# Shaping an antibody Fv against a Ferrimonas cytoplasmic protein

The target was a cytoplasmic protein from Ferrimonas, or possibly one domain of it: MSDNISQSAPIESIAAYLKQVHGYDQARAWQEAETVVAEFKKMQRLGYIQGWYFDEQGHLDLIPSDDVLHRLGNK

The starting Fv, numbered sequentially along each chain, was: VH: EVQLVQSGAEVKKPGSSVKVSCKASGGSSDDEIISWVRQAPGQGLEWMGGITFDLEIANYAQKFQGRVTITADESTSTAYMELSSLRSEDTAVYYCARSEVADRHYLDSWGQGTLVTVSS VL: NFMLTQPHSVSESPGKTVTISCTRSSGSIGSRFVYWYQQRPGSAPTTVIYRDDQRPSGVPDRFSGSIDSSSNSASLTISGLKTEDEADYYCQSFVGWWSAPVFGGGTKLTVL

A model of the two together, with the target as the first chain:
């Protein structure tokens, strides 16, 4: 069964963010977005995060894993 | 207990680069982050960036993006911070500080600091 | 992002109590942990409070931390002041997990 309730920001959104914030052209923004996503997936695989998203101010951020949140008191 | 020992003071000319080292000992190398925080004379603390030792994932403050490079050598438990295109405003004490990945904003141990003076 | 505003300086006599405030400019102070660091002249910072109100081993219980949602601030309270408490004190918080930590501007505590 697929897990539809946990979704991270799509790579396209990260590329758009990089263009806007860093002034990258499309090709560079896509390449950097691939690198960012690969690093986030690695952290997720190792159990540090469960996903990534853009906050209310448009900043890219990580969602800590449930284990990490429980150790820190859900902040 | 984790101890952080930094390389010695440096005097640099404008336009050059500086590379400061920070050797960690006494702690677990798993799940640790080394951050770099600087303090100009008479001023407050300014976070520059950090790196996760095992994963070598670096994160930088936007102000320093493009000028700072943070690296790690897990085999020697040493992190490095290189700041390029130095200006007189970069004169500061540069600290390394340690956190656990699970509580990454808690800088629970600090190095002794490295004074970098940029003058012509 | 937000700023953390601290008084530039505070002073108080030995044996008395001082409170150093740390006011968050936007967003709730209670949404993220607050940390407090002590820095004596010529030395690296050391932790006196972590995760709002916890003390590391070796920090005396006369140091305490608290959060006040109504004023959107954190406070460091030092009771039974000693001359060795004379230092700069920095609060620190953060926006999100991947973000940079945010430091307050620091408070110079003088013990007279």
């Amino acid at each position: 069964m697929s897990d539809n309730i946990s979704q991270s920001a799509p790579i396209e959104s990260i590329a758009a963010y990089l263009k806007q914030v860093h002034g990258y052209d499309q090709a560079r923004a896509w390449q950097e977005a691939e690198t960012v996503v690969a690093e986030f997936k690695k952290m997720q695989r190792l159990g540090y995060i469960q996903g990534w998203y853009f906050d209310e101010q448009g900043h890219l951020d990580l969602i800590p894993s449930d284990d990490v949140l429980h150790r820190l008191g859900n902040k | 207990e984790v101890q952080l020992v930094q390389s010695g003071a440096e005097v640099k000319k404008p336009g050059s680069s500086v590379k400061v080292s920070c050797k960690a000992s006494g702690g677990s190398s798993d799940d640790e982050i080394i951050s770099w925080v600087r303090q100009a004379p008479g001023q407050g603390l300014e976070w520059m960036g950090g790196i996760t030792f095992d994963l070598e994932i670096a994160n930088y403050a936007q102000k320093f993006q493009g000028r700072v490079t943070i690296t790690a050598d897990e085999s020697t438990s040493t992190a490095y911070m290189e700041l390029s295109s130095l200006r007189s405003e970069d004169t500061a004490v540069y600290y390394c500080a340690r956190s656990e990945v699970a509580d990454r904003h808690y800088l629970d141990s600090w190095g002794q600091g490295t004074l970098v003076t940029v003058s012509s | 992002n937000f700023m953390l505003t601290q008084p530039h300086s505070v002073s108080e006599s030995p044996g008395k109590t001082v409170t150093i405030s740390c006011t968050r400019s936007s967003g709730s102070i209670g949404s993220r942990f607050v940390y407090w660091y002590q820095q004596r002249p010529g030395s690296a910072p050391t932790t006196v409070i972590y995760r709002d109100d916890q003390r590391p081993s070796g920090v005396p219980d006369r140091f305490s931390g608290s959060i006040d949602s109504s004023s959107n601030s954190a406070s460091l309270t030092i009771s039974g002041l000693k001359t060795e408490d004379e230092a700069d004190y920095y609060c620190q918080s953060f926006v999100g997990w991947w973000s940079a930590p945010v430091f307050g501007g620091g408070t110079k505590l003088t013990v007279l």

Every structure and effect on binding described here is a computed estimate, presumably reasonable but never measured.

## The loops around the target's C-terminal end

Step 1 tried heavy A102V, in CDR-H3, where the alanine rested against target V68. In this binder, the replacement was predicted to reduce binding, and it was dropped. The variant could not be placed reliably on the target, so it is only an inference that a branched side chain was too bulky here.

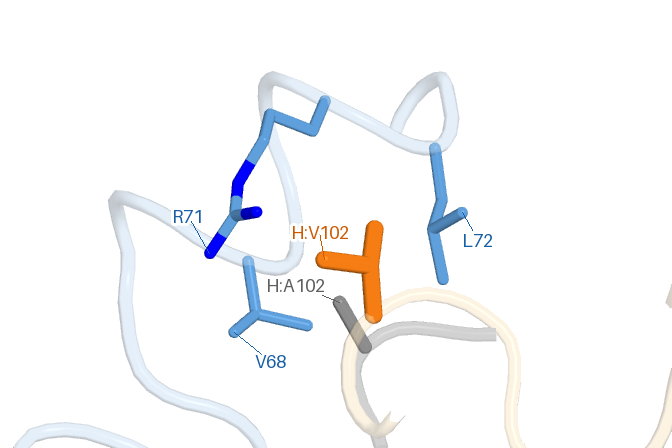
Heavy A102V laid onto the earlier pose, with the old side chain gray, the new one orange, and target V68, R71 and L72 blue. Throughout, dashed lines are the polar contacts of just the one model drawn; some don't hold up in repeat predictions, and the text doesn't count them.

Step 2 combined heavy T52I with light R32K+F33W+P101L. Light F33 lay against target L72 and K75, light R32 grazed target K75, and the other two had no steady partner. The variant's affinity was estimated to be close to that of the running best, so the starting design stayed. Heavy I52 reached target M43, but light K32 lost contact and light W33 only brushed target L72 and G73. Heavy I57 also left target M43, and light W98 left target F40. Gains and losses may have cancelled.

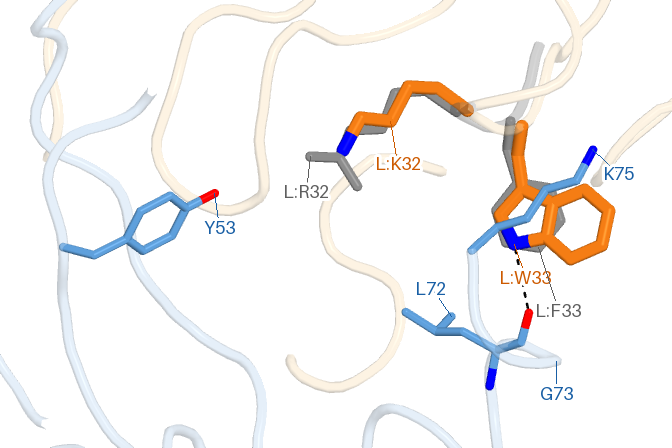
Light F33W+R32K with target Y53, L72, G73 and K75.

## CDR-L3 and its neighbours at the target's strands

Step 3 brought in heavy D30K+V101I and light G30S+S99Q. Heavy D30 had no steady contact, heavy V101 leaned on target Y48, the light G30 backbone hydrogen-bonded to target K75, and light S99 just reached target D61. Grafting these onto the running best improved its predicted grip, and all four were carried forward.

Light Q99 now hydrogen-bonded to target D55 and D61, as suits a longer side chain whose amide can donate to carboxylates. Heavy I101 extended to target M43, light S30 kept the backbone bond, and heavy K30 stayed free. The glutamine and isoleucine were plausible contributors, though neither was tested alone.

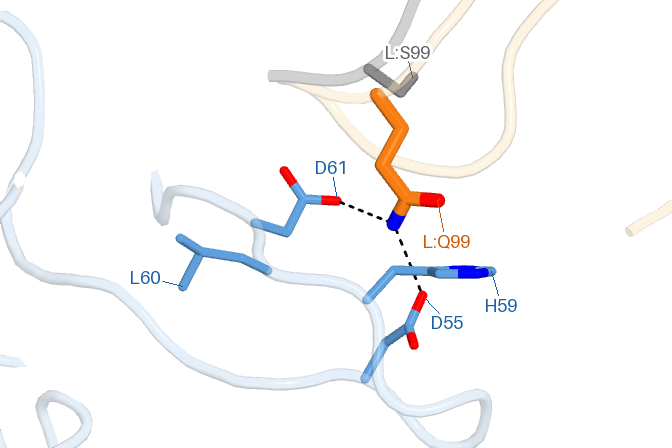
Light S99Q with target D55, H59, L60 and D61.

Step 4 tried heavy A102G with light S31V+F33W+G96D. Heavy A102 met target V68 and light F33 met target L72 and K75, while light S31 and G96 skimmed target K75 and D61, respectively. In this binder, the set was predicted to reduce binding and was discarded. No dependable pose emerged to explain why. Glycine would remove the methyl group facing target V68 and make the loop more flexible, but any of the four could have been responsible.

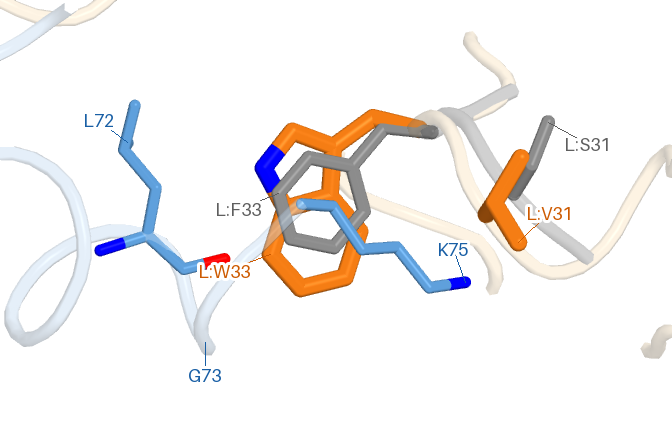
Light F33W+S31V laid onto the earlier pose, beside target L72, G73 and K75.

Step 5 made heavy D31L and light F94W+W97K+W98I. Heavy D31 hydrogen-bonded to target Y48, and light F94 grazed target K75. Light W97 covered target I49, L62 and P64, while light W98 lay on target M43, D61 and L62, with a backbone bond to that aspartate. The variant's affinity was estimated to be far lower than that of the running best, which was retained. Its position on the target was uncertain. Taking both tryptophans off a largely nonpolar surface was probably costly, and leucine could not supply the side-chain hydrogen bonding of aspartate.

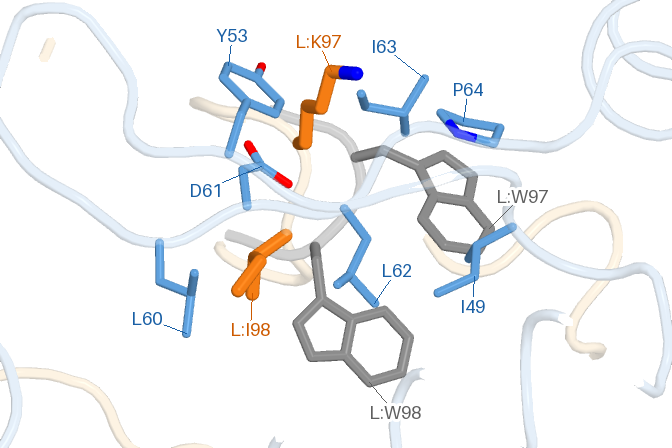
Light W97K+W98I laid onto the earlier pose, among target I49, Y53 and L60 through P64.

## The heavy chain beside target M43 and Y48

Step 6 tested heavy T52I alone, at a CDR-H2 threonine with no steady target contact. Grafting it onto the running best greatly improved the modelled grip, and it was kept. The isoleucine touched target M43 only lightly. Heavy L55 shifted from target K42 and M43 to L46 and Y48, and heavy I101 lost target M43.

These modest changes do not fully explain so large a gain, though a nonpolar side chain may have seated the loop better beside the methionine. In step 2, the accompanying replacements or the different background had apparently hidden the benefit.

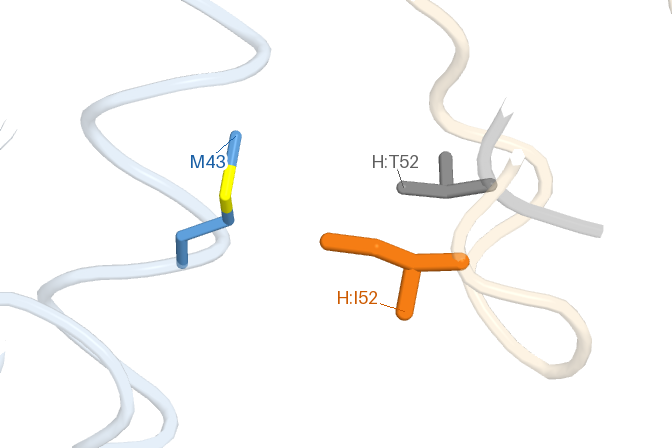
Heavy T52I beside target M43.

Step 7 paired heavy D31L+I57T. The aspartate bonded to and rested on target Y48, and the isoleucine spanned target E39 and M43. In this binder, the pair was predicted to reduce binding sharply and was not kept. No trustworthy complex was obtained. Each replacement reversed the character of its position, polar to nonpolar or the opposite, so either could have spoiled a local match.

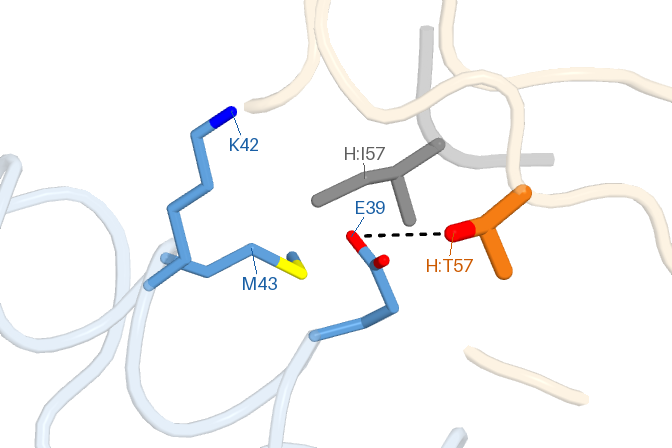
Heavy I57T with target E39, K42 and M43.

Step 8 combined heavy K30P+I52T with light F33R+F94Q. Heavy K30, heavy I52 and light F94 had glancing contacts with target Y48, M43 and K75, respectively, and light F33 sat against target L72 and K75. Estimated affinity fell far below that of the running best, and the set was dropped. Light R33 kept the phenylalanine's partners, but the other three positions lost contact, and heavy D31 lost its hydrogen bond to target Y48. Undoing step 6 probably hurt, and proline may have distorted the backbone next to heavy D31.

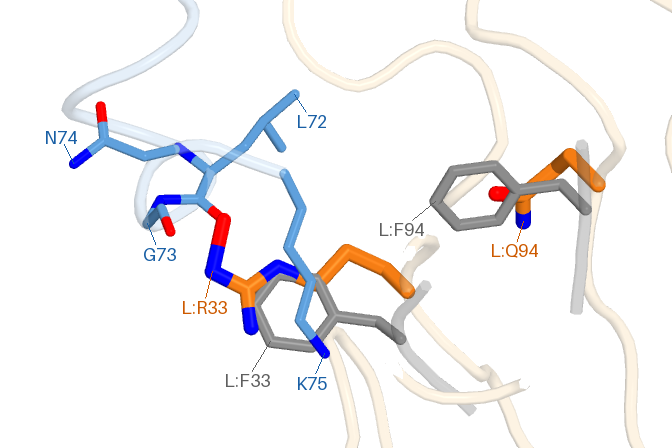
Light F33R+F94Q with target L72, G73, N74 and K75.

Step 9 made only heavy I57L, exchanging the side chain on target E39 and M43 for its isomer. Grafting it onto the running best greatly loosened the predicted grip, so isoleucine stayed. The leucine kept target E39 but lost target M43, and new packing of heavy I52 and L55 against that methionine did not compensate. Since the two isomers are similarly hydrophobic, shape probably mattered, with isoleucine branching closer to the backbone.

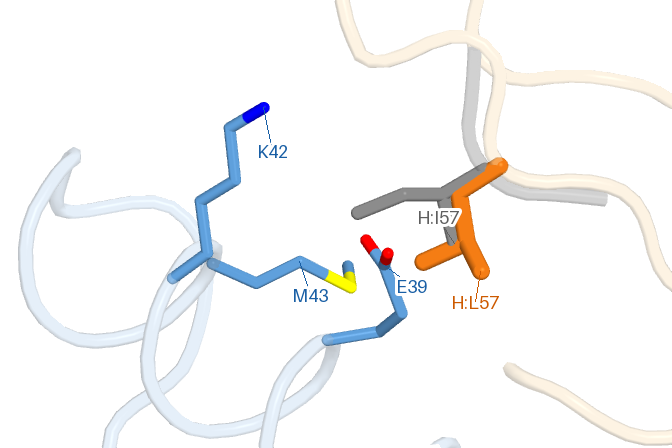
Heavy I57L with target E39, K42 and M43.

## The nonpolar surface shared by both chains

Step 10 tried heavy D31Y with light S31E+F33E+W98M. Heavy D31 bonded to target Y48, light S31 skimmed target K75, and light F33 met target L72 and K75. Light W98 bridged target F40 and M43 in a helix and D61 and L62 in a strand. In this binder, the set was computed to reduce binding severely and was rejected. With no reliable pose, the cause remained open. Methionine lacks tryptophan's broad face, and glutamate seems a poor partner for target L72 even with a lysine nearby.

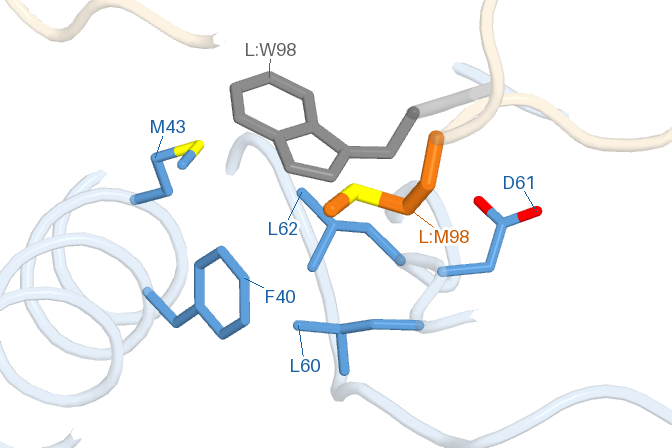
Light W98M laid onto the earlier pose, with target F40, M43, L60, D61 and L62.

Step 11 made heavy D54I+L55F+I101T and light F33H. Heavy D54 grazed target Y48, heavy L55 lay on target L46 and Y48, and heavy I101 also met that tyrosine. Light F33 still faced target L72 and K75. The variant's affinity was estimated to be lower than that of the running best, which stood.

Heavy F55 spread across target E39, K42, M43 and L46, heavy I54 made a backbone bond to target K42, and heavy T101 stayed on target Y48. Light H33 bonded to the backbone of target L72. However, heavy I57 lost target M43, perhaps crowded out by the new phenylalanine, and that may have outweighed the added contacts.

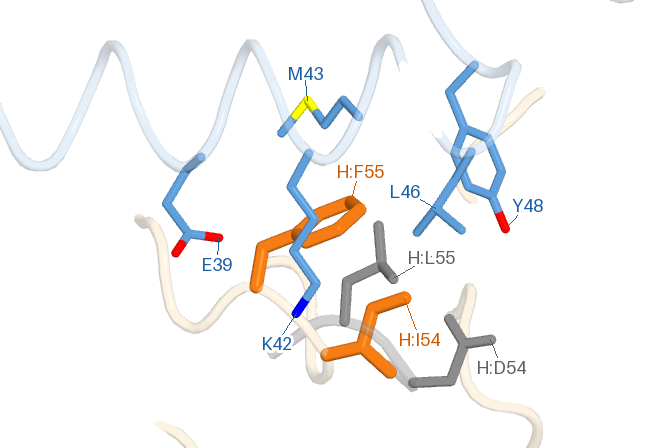
Heavy L55F+D54I with target E39, K42, M43, L46 and Y48.

Step 12 isolated light W98K, at the tryptophan lying across target F40, M43, D61 and L62. Grafting it onto the running best greatly loosened the expected grip, and tryptophan was retained. The variant had no convincing placement. Lysine might in principle pair with target D61, but a thin, charged chain probably could not fill the ring's nonpolar site. This agreed with steps 5 and 10, which had also removed that ring.

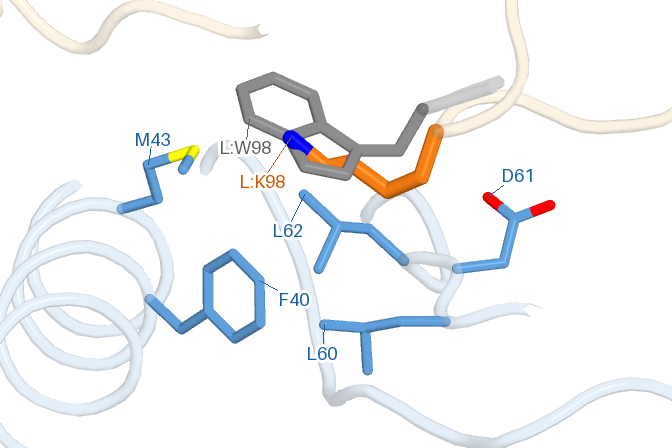
Light W98K laid onto the earlier pose, with target F40, M43, L60, D61 and L62.

## The loops around target P64, L72 and K75

Step 13 introduced light F94Y+W97Y. The phenylalanine just reached target K75, while the tryptophan covered target L62 and P64 and made a backbone bond to target D61. In this binder, the pair was predicted to boost binding, and both were carried forward. Light Y94 hydrogen-bonded to the backbone of target K75, light Y97 preserved the tryptophan's contacts, and heavy I52 settled against target M43. The added hydroxyl at light 94 offered the simplest explanation, although the two replacements were not separated.

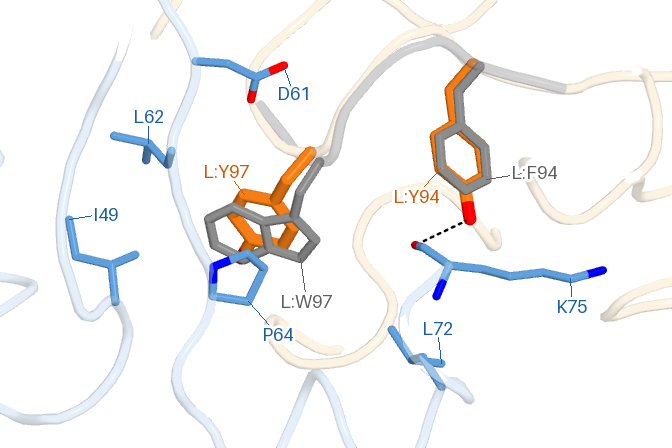
Light W97Y+F94Y with target I49, D61, L62, P64, L72 and K75.

Step 14 tested light Y97R, where tyrosine held those same contacts with target D61, L62 and P64. The variant's estimated affinity was lower than that of the running best, so tyrosine stayed. Arginine kept the local contacts, and gains elsewhere included a salt bridge from light R32 to target D61. Yet light Q99 lost its bond to target D55, light W98 its packing on target D61, and heavy Q65 its contact with target H22. An aromatic ring may have supported the surrounding loop better than a flexible, charged chain.

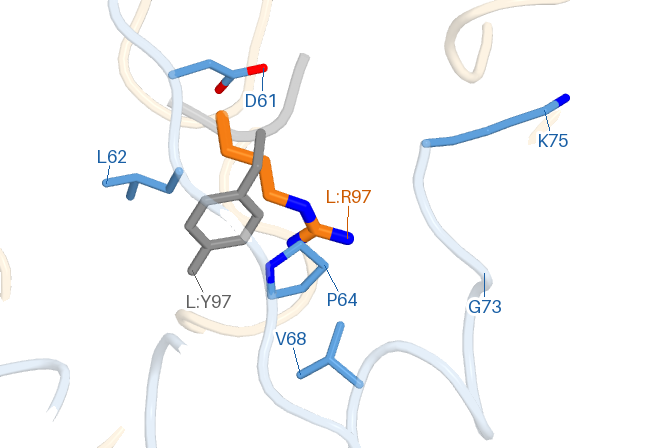
Light Y97R with target D61, L62, P64, V68, G73 and K75.

Step 15 paired light R32K+D52P. Both original residues engaged target K75, the arginine by packing and the CDR-L2 aspartate through a salt bridge. Grafting the pair onto the running best loosened its modelled grip, and neither was kept. The new residues made no steady contact, light S30 and F33 also let go of target K75, and heavy A102 left target V68. The salt bridge may have held the lysine in place for its other partners.

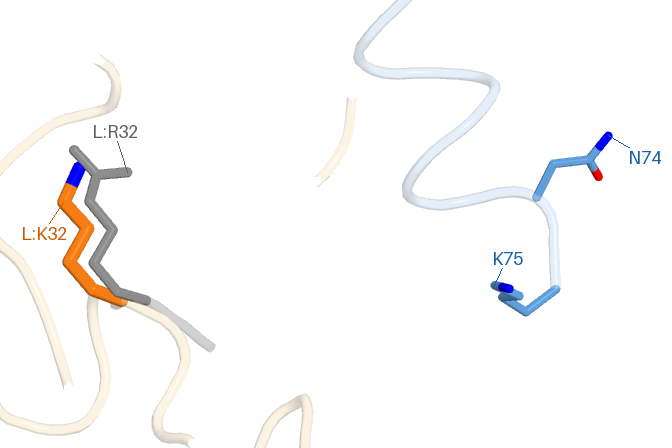
Light R32K beside target N74 and K75.

Step 16 combined heavy D54S+I57H+I101V with light F33W. Heavy D54 skimmed target Y48, heavy I101 rested on it, heavy I57 spanned target E39 and M43, and light F33 met target L72 and K75. In this binder, the set was predicted to reduce binding steeply and was discarded. Heavy S54 and V101 stayed near target Y48, and light W33 added a bond to the backbone of target L72. But heavy H57 missed target M43, and light W98 lost target F40. The loss at heavy 57 echoed step 9, making it a likely but unproven cause.

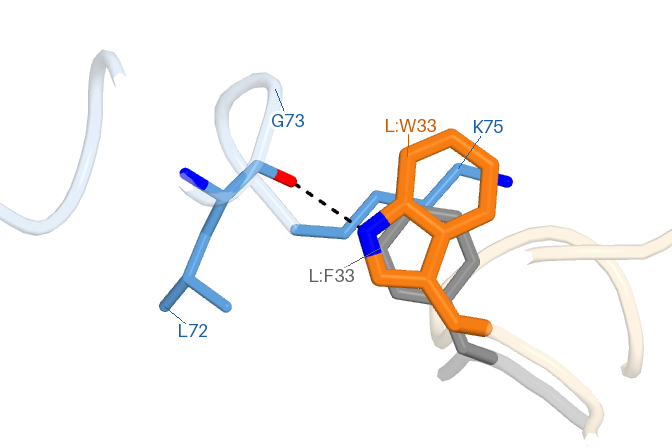
Light F33W with target L72, G73 and K75.

## The interface as a whole

The overall best was the design from step 13, carrying heavy D30K+T52I+V101I and light G30S+F94Y+W97Y+S99Q. It was predicted to bind far better than the start, with a confidently modelled interface.

Its sequence was: VH: EVQLVQSGAEVKKPGSSVKVSCKASGGSSKDEIISWVRQAPGQGLEWMGGIIFDLEIANYAQKFQGRVTITADESTSTAYMELSSLRSEDTAVYYCARSEIADRHYLDSWGQGTLVTVSS VL: NFMLTQPHSVSESPGKTVTISCTRSSGSISSRFVYWYQQRPGSAPTTVIYRDDQRPSGVPDRFSGSIDSSSNSASLTISGLKTEDEADYYCQSYVGYWQAPVFGGGTKLTVL

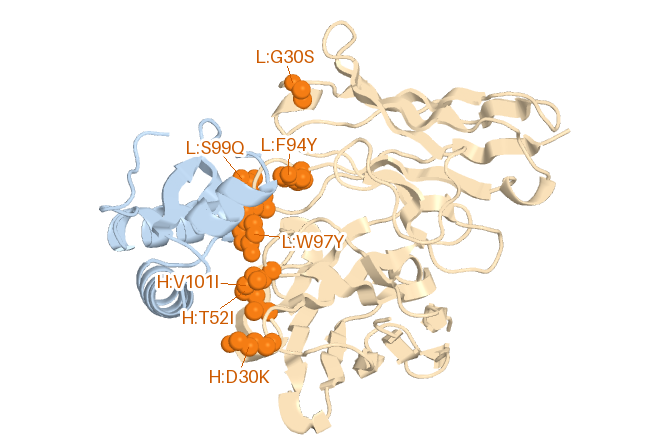
The whole final complex, with the target pale blue, the binder pale orange, and side chains that differ from the start as orange spheres.

On the heavy side, the predictions favored closely fitted aliphatic groups around target M43, above all isoleucine at heavy 52 and 57, each supported by a single replacement. Target Y48 was best served by heavy D31 for hydrogen bonding and heavy L55 and I101 for packing, though that evidence came from combined replacements. Against target V68, heavy 102 did best as a small alanine.

On the light side, they favored tryptophan at 98 between the target's helix and strand, an aromatic ring at 97 over target L62 and P64, and probably glutamine at 99 for target D55 and D61. Target K75 appeared to prefer a cradle formed by acidic light D52, the hydroxyl of light Y94, the backbone of light S30, and packing from light R32 and F33.

The predictions argued against positive charge at light 97 or 98, extra bulk at heavy 102, and even a conservative change at heavy 57. More tentatively, they discouraged removing heavy D31 or light D52, or adding contacts at the expense of the existing fit around target M43.